# Fitting a nanobody to a helical patch on cephalosporin hydroxylase

This site on Polynucleobacter cephalosporin hydroxylase posed a problem of mixed chemistry. Its helices and loops set aromatic and aliphatic side chains beside acids and amides, so a binder had to cover greasy surface without stranding polar groups.

Target: MIEIGIFNGGSLKMWKDYFGSMATIVGVDINPGCKKYEEPGIEVVIGDQADPKFLQELSKQYPKFAVVIDDGGHRMEQQITTLEGLYAPLRDDGVYLCEDTHTSYMPAFGGGHLKTGTFIEYSKKLIDQLNAFHVEESPSLSKNYFTQATDSIHFYDSVVVIEKKSRIQPNQVVYGNQADFTYVAPSLSGKSP

Starting nanobody: QVQLQESGGGLVQAGDSLRLSCTTSGSSVILLVMGWFRQAPGEEREFGASISILDRPYYADSVKGRFTISRDNAKNTVYLQMNSLKAEDTAVYYCAAATPVSMEDEDYFDYWGQGTQVTVSS

Computed backbone of the complex, before any changes:
């Protein structure tokens, strides 16, 4: 797993205990002093979570990670860039967690209610993208990698969790081509009001 | 095995608009970062715009607010809408693709088109 934001290393030990001794725990922090928290089963990488080049190199060094936790600087560009850089490299059945998303409402972190460029406003657009298999005629919304790779988005107080699962185009199923029913299955696209 | 073909270049007047298209073929394009780079005569190739696999756009400061990148994955096509064109926008425009990390640096782009000429006269 990868966690952004080491601080005093306490969470890295907690994750090692939770996932067990066979798991590789990767801590990421911009502060070089965090290197001292390295131990067997815990690796520390120093870099900037807002730097796409760093995130690319990180994902090459640690391919197929199962969990990403962003508990870093909580600024808007940091949270967005980390998701953009680590979501594709995350395993197809992996989990992405962003902590302290309440900073999207705080001017000190670049936030504001309904402000364009905040992590929460970015995440709201992913709801539409999650549903893009159902879009028929829209110049502004078509299916992309997120649509094909994401099972669900979970919004909690100050936390967003995104669960990956490979998806294919859902099929519409229509019932009732015989008159002898005890019930009629609804048409998904043709149901009268 | 990704192949890129640009179109839509040409001669326009300063202040005009132009839309470039880049059609992709080959393996799965949905996992590609798509970008536009440009090279003016006698200059180094420079970043213009890119769009991530999550459809987040990135722009060079010189084009921000005037250019818009978009993609249509169903048509395997990326667009660059160029508005308020200036003589300084005269360049060969290259379509490029990268595997799955959003980047602005040409060193991270693996696949390149042949380029399309855009000339802006005053």

All structures and binding effects here were computed, not measured. Numbering runs sequentially along each chain, without an antibody scheme. Swapped residues belong to the binder, and the residues they touch belong to the target.

## Isoleucine at 54, histidine at 108

The first candidate had isoleucine in place of Leu54, which lay against Glu84, Tyr87 and Phe146 from CDR2, and histidine in place of CDR3's Tyr108, which met Lys53 and Gln56. The pair greatly weakened predicted binding. No reliable complex emerged, and neither swap could be blamed alone.

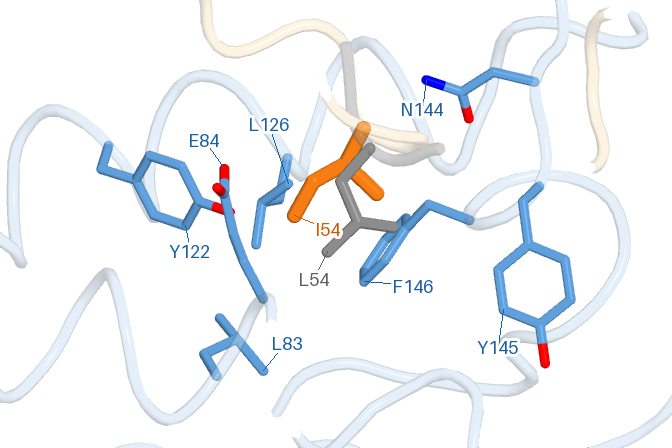
Isoleucine in place of Leu54 near Glu84 and Phe146, with the old side chain gray, the new orange and target residues blue. In every panel, a dashed line is a polar contact in that particular model; the description keeps to bonds found in a majority of the models.

## Isoleucine at 29

Next came isoleucine in place of Val29, a CDR1 residue without lasting target contact. The binder was now predicted to bind more readily, and the swap was kept. Isoleucine made no lasting contact either, so any benefit was presumably indirect.

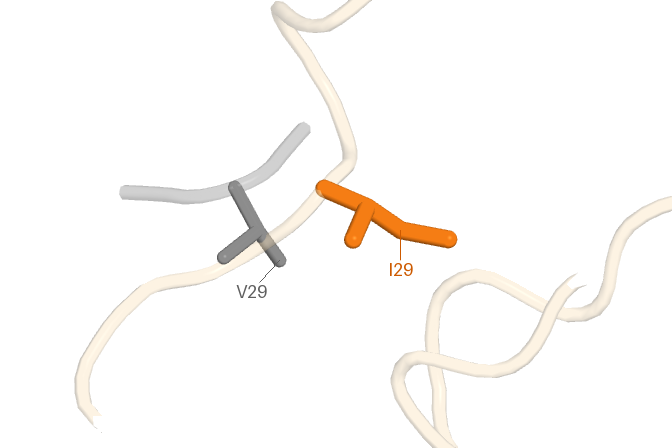
Isoleucine in place of Val29, with no target residue close enough to draw.

## Alanine at 55, histidine at 100

Alanine in place of Asp55 altered CDR2's hydrogen-bond partner for Asn144, while histidine in place of Pro100 altered a CDR3 residue then clear of the target. The best design so far remained much the better predicted binder. Histidine reached Gln56, but alanine only grazed Asn144, and the binder's Leu54 lost Tyr87. The missing hydrogen bond may have contributed.

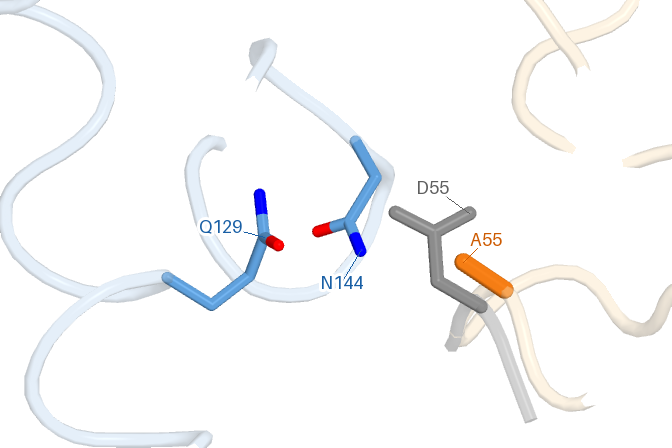
Alanine in place of Asp55, beside Gln129 and Asn144.

## Alanine at 103

This candidate had alanine in place of Met103, which brushed Gln56 from CDR3. Predicted complex formation was essentially unaffected, and methionine stayed. Alanine lost the contact, suggesting it had been worth little.

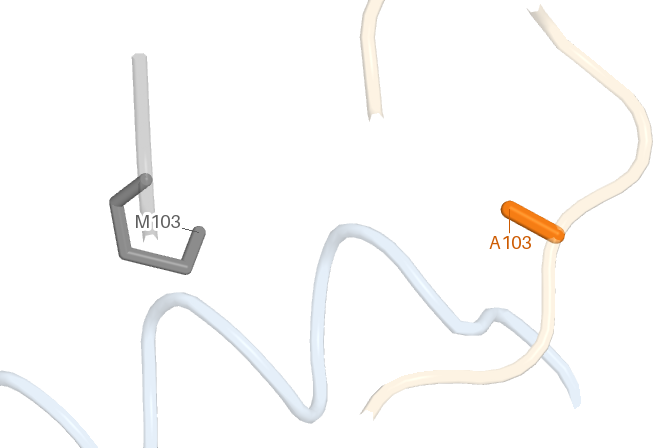
Alanine in place of Met103, with no target residue within drawing range.

## Arginine at 54, valine at 99

Arginine in place of Leu54, the neighbor of Glu84, Tyr87 and Phe146, came with valine in place of Thr99, which skimmed Gln56. The modelled variant was a far weaker binder, with no dependable pose. A charge may have suited leucine's aromatic surroundings poorly, though valine's share was unknown.

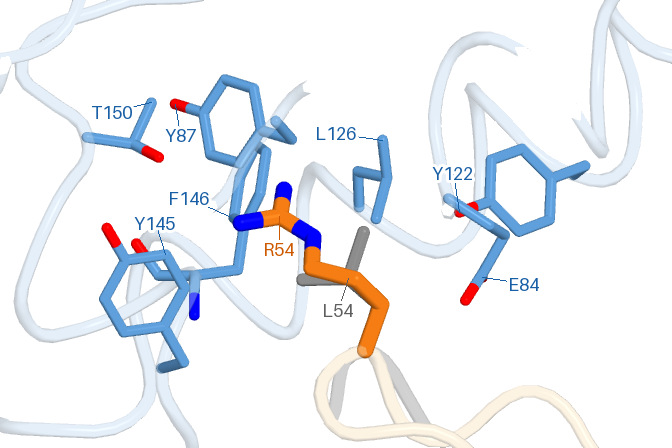
Arginine in place of Leu54, overlaid on the earlier pose near Glu84, Tyr87 and Phe146.

## Serine at 98, leucine at 103

In CDR3, serine in place of the noncontacting Ala98 accompanied leucine in place of Met103, which brushed Gln56. Predicted association was on par with the best design so far, and neither was retained. Serine found no partner and leucine only grazed Pro52, consistent with peripheral positions.

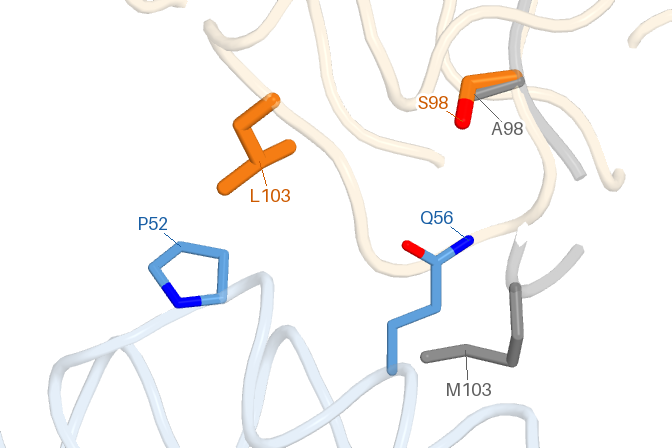
Leucine in place of Met103 and serine in place of Ala98, with Pro52 and Gln56.

## Glutamate at 53

Glutamate in place of Ile53 changed a CDR2 residue resting on Tyr145. It sharply weakened predicted binding. Glutamate still met Tyr145, but the binder's Arg56 lost Tyr122. A carboxylate was probably costly against this largely nonpolar surface, with the acidic Glu84 nearby.

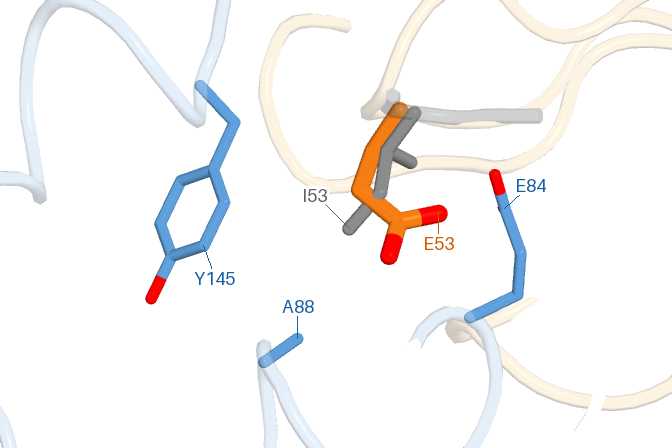
Glutamate in place of Ile53, among Glu84, Ala88 and Tyr145.

## Threonine at 100, proline at 101

Threonine in place of Pro100 and proline in place of Val101 shifted the proline along CDR3, where neither residue then held the target. The binder was now expected to bind more readily, and both swaps were kept. Threonine lay against Gln56 and hydrogen-bonded to it, while proline brushed Pro52, Glu84 and Gly85. The framework's Arg71 also gained a backbone hydrogen bond with Ser142. Together the swaps may have shaped the loop to present a hydroxyl to Gln56's amide.

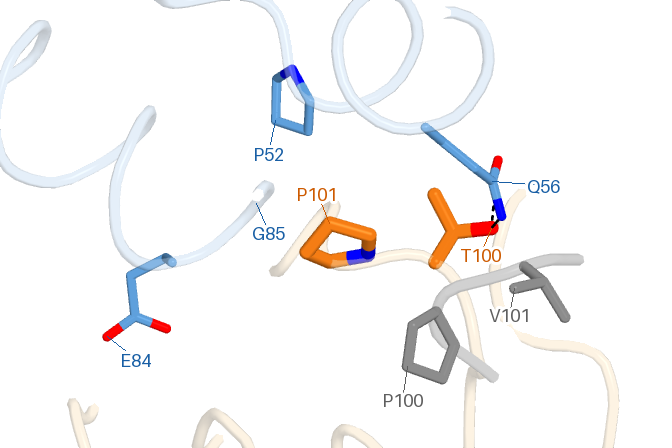
Threonine in place of Pro100 and proline in place of Val101, with Pro52, Gln56, Glu84 and Gly85.

## Valine at 34, glycine at 102

Valine in place of Met34, a noncontacting CDR1 residue, was paired with glycine in place of Ser102, which grazed Pro52. The candidate only matched the best design so far in predicted binding and was set aside. Valine stayed clear, glycine still grazed Pro52, and the binder's Thr100 gained contact there without evident benefit.

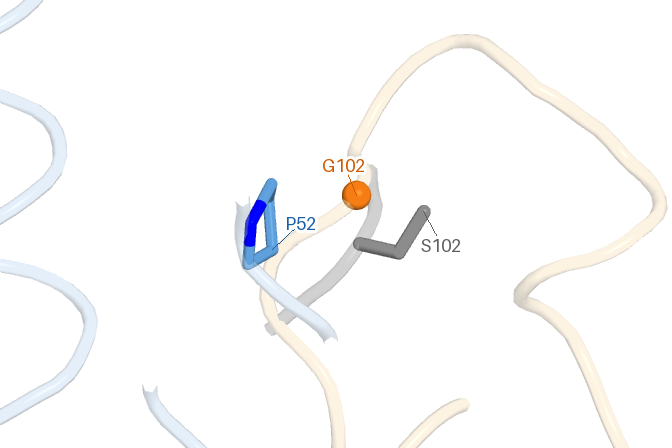
Glycine in place of Ser102, beside Pro52.

## Lysine at 54, isoleucine at 55

Lysine in place of Leu54, then against Glu84 and Phe146, came with isoleucine in place of Asp55, the partner of Asn144. These swaps strongly disfavored complex formation in the prediction, leaving no credible pose. Adding charge at a nonpolar contact and removing a hydrogen-bonding side chain were both plausible causes.

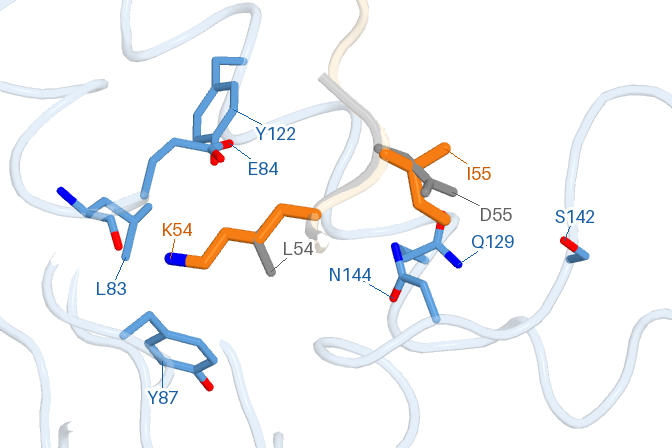
Lysine in place of Leu54 and isoleucine in place of Asp55, overlaid on the earlier pose near Glu84, Tyr87 and Asn144.

## Valine at 34, threonine at 57

Valine in place of Met34 returned, now with threonine in place of Pro57 in CDR2; neither original residue engaged the target. The modelled variant seemed about equal as a binder and was not kept. Both replacements also stayed off the interface.

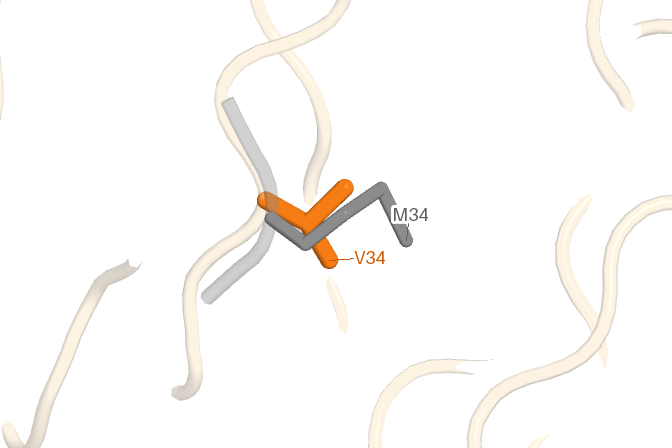
Valine in place of Met34, with no target residue near enough to show.

## Tyrosine at 31, phenylalanine at 52

Tyrosine in place of Leu31 enlarged a CDR1 contact with Tyr145, and phenylalanine in place of Ser52 changed CDR2's hydrogen-bond donor to Glu84. Predicted association was heavily disfavored, and the binder could not be placed reliably. The rings may have crowded the interface, and phenylalanine could not supply serine's bond.

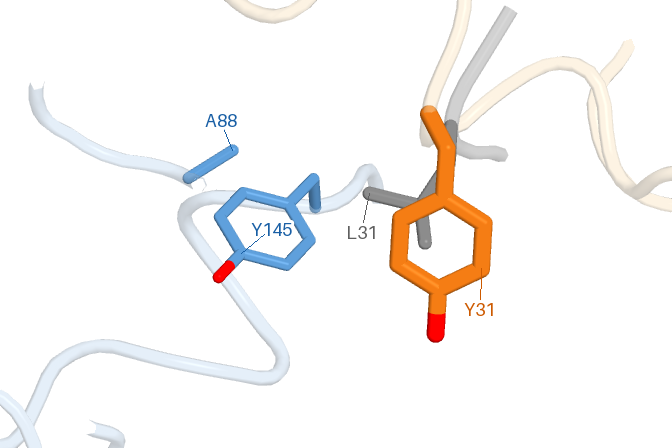
Tyrosine in place of Leu31, near Ala88 and Tyr145.

## Histidine at 52

Histidine in place of Ser52 changed that same partner of Glu84 alone. It left predicted binding about unchanged, and serine stayed. Histidine lay against Glu84 and hydrogen-bonded to its backbone. The binder's Tyr58 gained a bond to Glu84, while its Leu54 lost that residue and its Arg56 lost a salt bridge to Glu77. Gains apparently offset losses, and a polar ring could evidently fit.

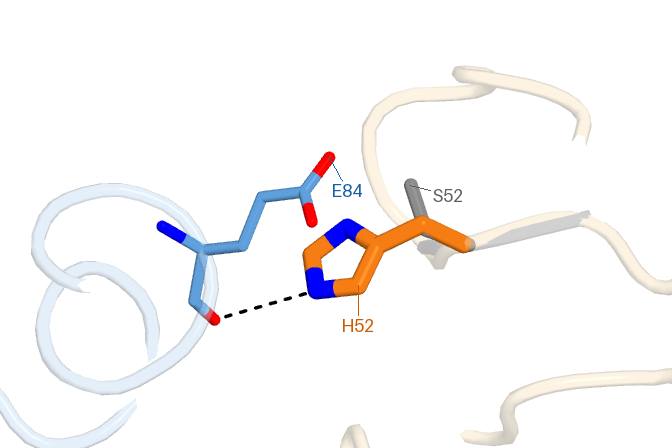
Histidine in place of Ser52, beside Glu84.

## Tyrosine at 55, isoleucine at 56

Tyrosine in place of Asp55, bonded to Asn144, came with isoleucine in place of Arg56, which bridged to Glu77 and lay along Ile80 and Tyr122. The binder was predicted to bind much as before, and the swaps were dropped. In a different pose, tyrosine held Asn144 through a backbone hydrogen bond and isoleucine met Tyr122, Lys125 and Leu126. Nonpolar contact may have compensated for the salt bridge.

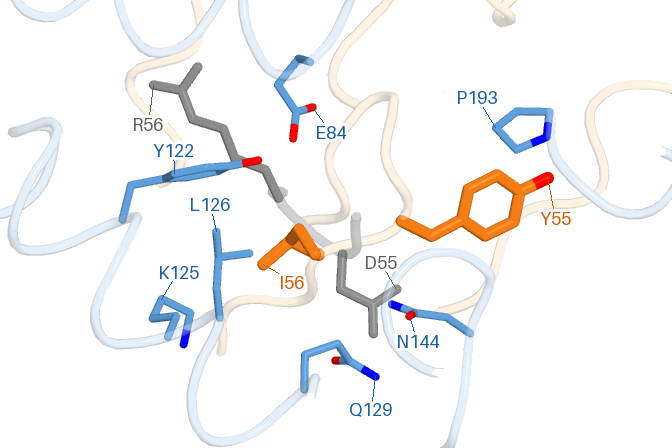
Tyrosine in place of Asp55 and isoleucine in place of Arg56, near Tyr122, Lys125, Leu126 and Asn144.

## Threonine at 53 and 55

Threonine went in place of Ile53, then lightly touching Ala88, Asn144 and Tyr145, and in place of Asp55, bonded to Asn144. The best design so far remained the better predicted binder. Thr53 met Tyr145 and formed a main-chain hydrogen bond with it, while Thr55 kept the bond to Asn144 but fitted less closely. Lost nonpolar bulk at 53 or looser contact at 55 may have outweighed the extra bond.

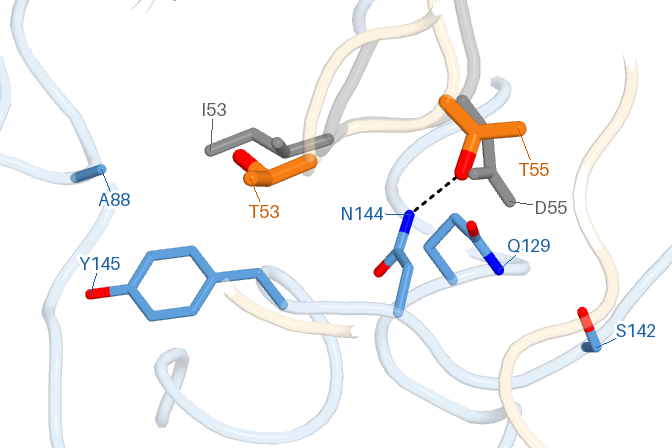
Threonine in place of Ile53 and Asp55, near Ala88, Asn144 and Tyr145.

## Proline at 54

Proline in place of Leu54 changed only the residue against Glu84 and Phe146. It strongly disfavored predicted complex formation, with no trustworthy pose. Proline shortens the side chain and constrains the backbone. Since candidates with isoleucine, arginine and lysine here also fared badly, leucine's particular shape probably mattered as well as its greasiness.

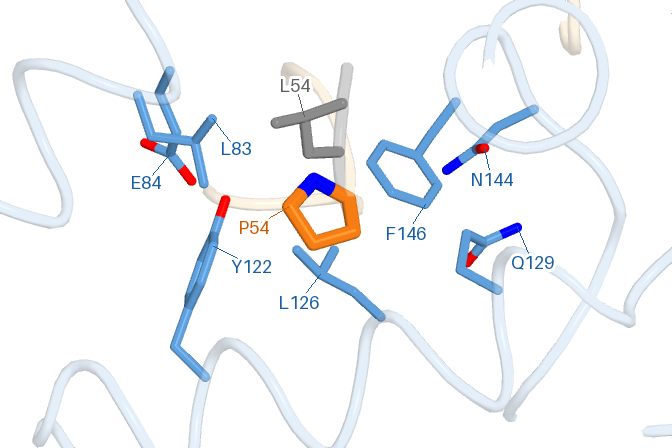
Proline in place of Leu54, near Leu83, Glu84 and Phe146.

## Glycine at 28, leucine at 58

Glycine in place of Ser28 in CDR1 accompanied leucine in place of Tyr58 in CDR2, neither a steady contact. The modelled variant was a stronger binder, and both swaps were kept. The new residues stayed clear too, but the binder's Ile30 left Asn144, Tyr145 and Gln148 for Ala88, and its Leu54 gained Leu83 and a backbone hydrogen bond with Gln129. The loops may have reseated, though neither swap could be credited separately.

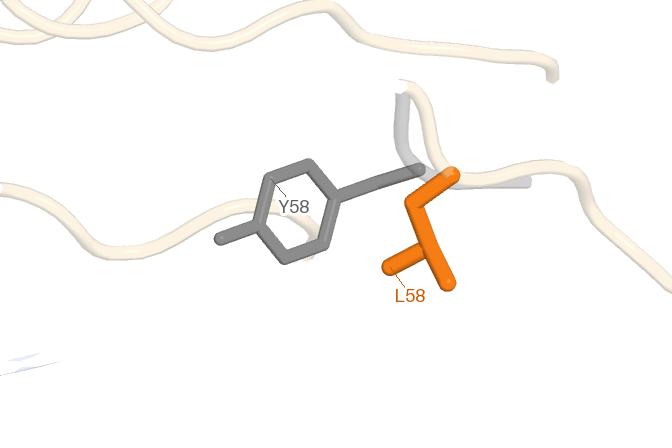
Leucine in place of Tyr58, with no target residue close enough to draw.

## What this target wants from a binder

The best design overall carried Gly28, Ile29, Leu58, Thr100 and Pro101. It was predicted to bind far better than the starting nanobody, with a confidently modelled interface.

Final nanobody: QVQLQESGGGLVQAGDSLRLSCTTSGSGIILLVMGWFRQAPGEEREFGASISILDRPLYADSVKGRFTISRDNAKNTVYLQMNSLKAEDTAVYYCAAATTPSMEDEDYFDYWGQGTQVTVSS

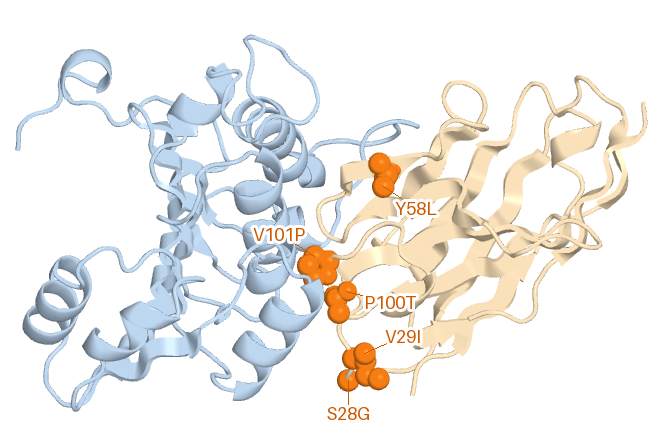
The final complex, target pale blue and binder pale orange, with side chains changed from the start as orange spheres.

The predictions favored a nonpolar center in CDR2, with leucine at 54 against Leu83 and Phe146 and isoleucine at 53 against Tyr145. Around it they favored polar partners: serine or histidine at 52 for Glu84, and aspartate at 55 for Asn144. Arginine at 56 ended up along Ile80 and Tyr122, salt-bridged to Glu84, although one alternative pose managed without it.

In CDR3 they favored threonine at 100 with proline at 101, covering Pro52 and the helix around Glu84, while Thr99 supplied the final hydrogen bonding to Gln56. Positions 34, 57, 98, 102 and 103 tolerated the swaps tried, whereas changes outside the contact surface, at 29 and at 28 with 58, helped. The predictions argued against glutamate at 53, replacing Leu54, and introducing aromatic rings at 31 and 52 together.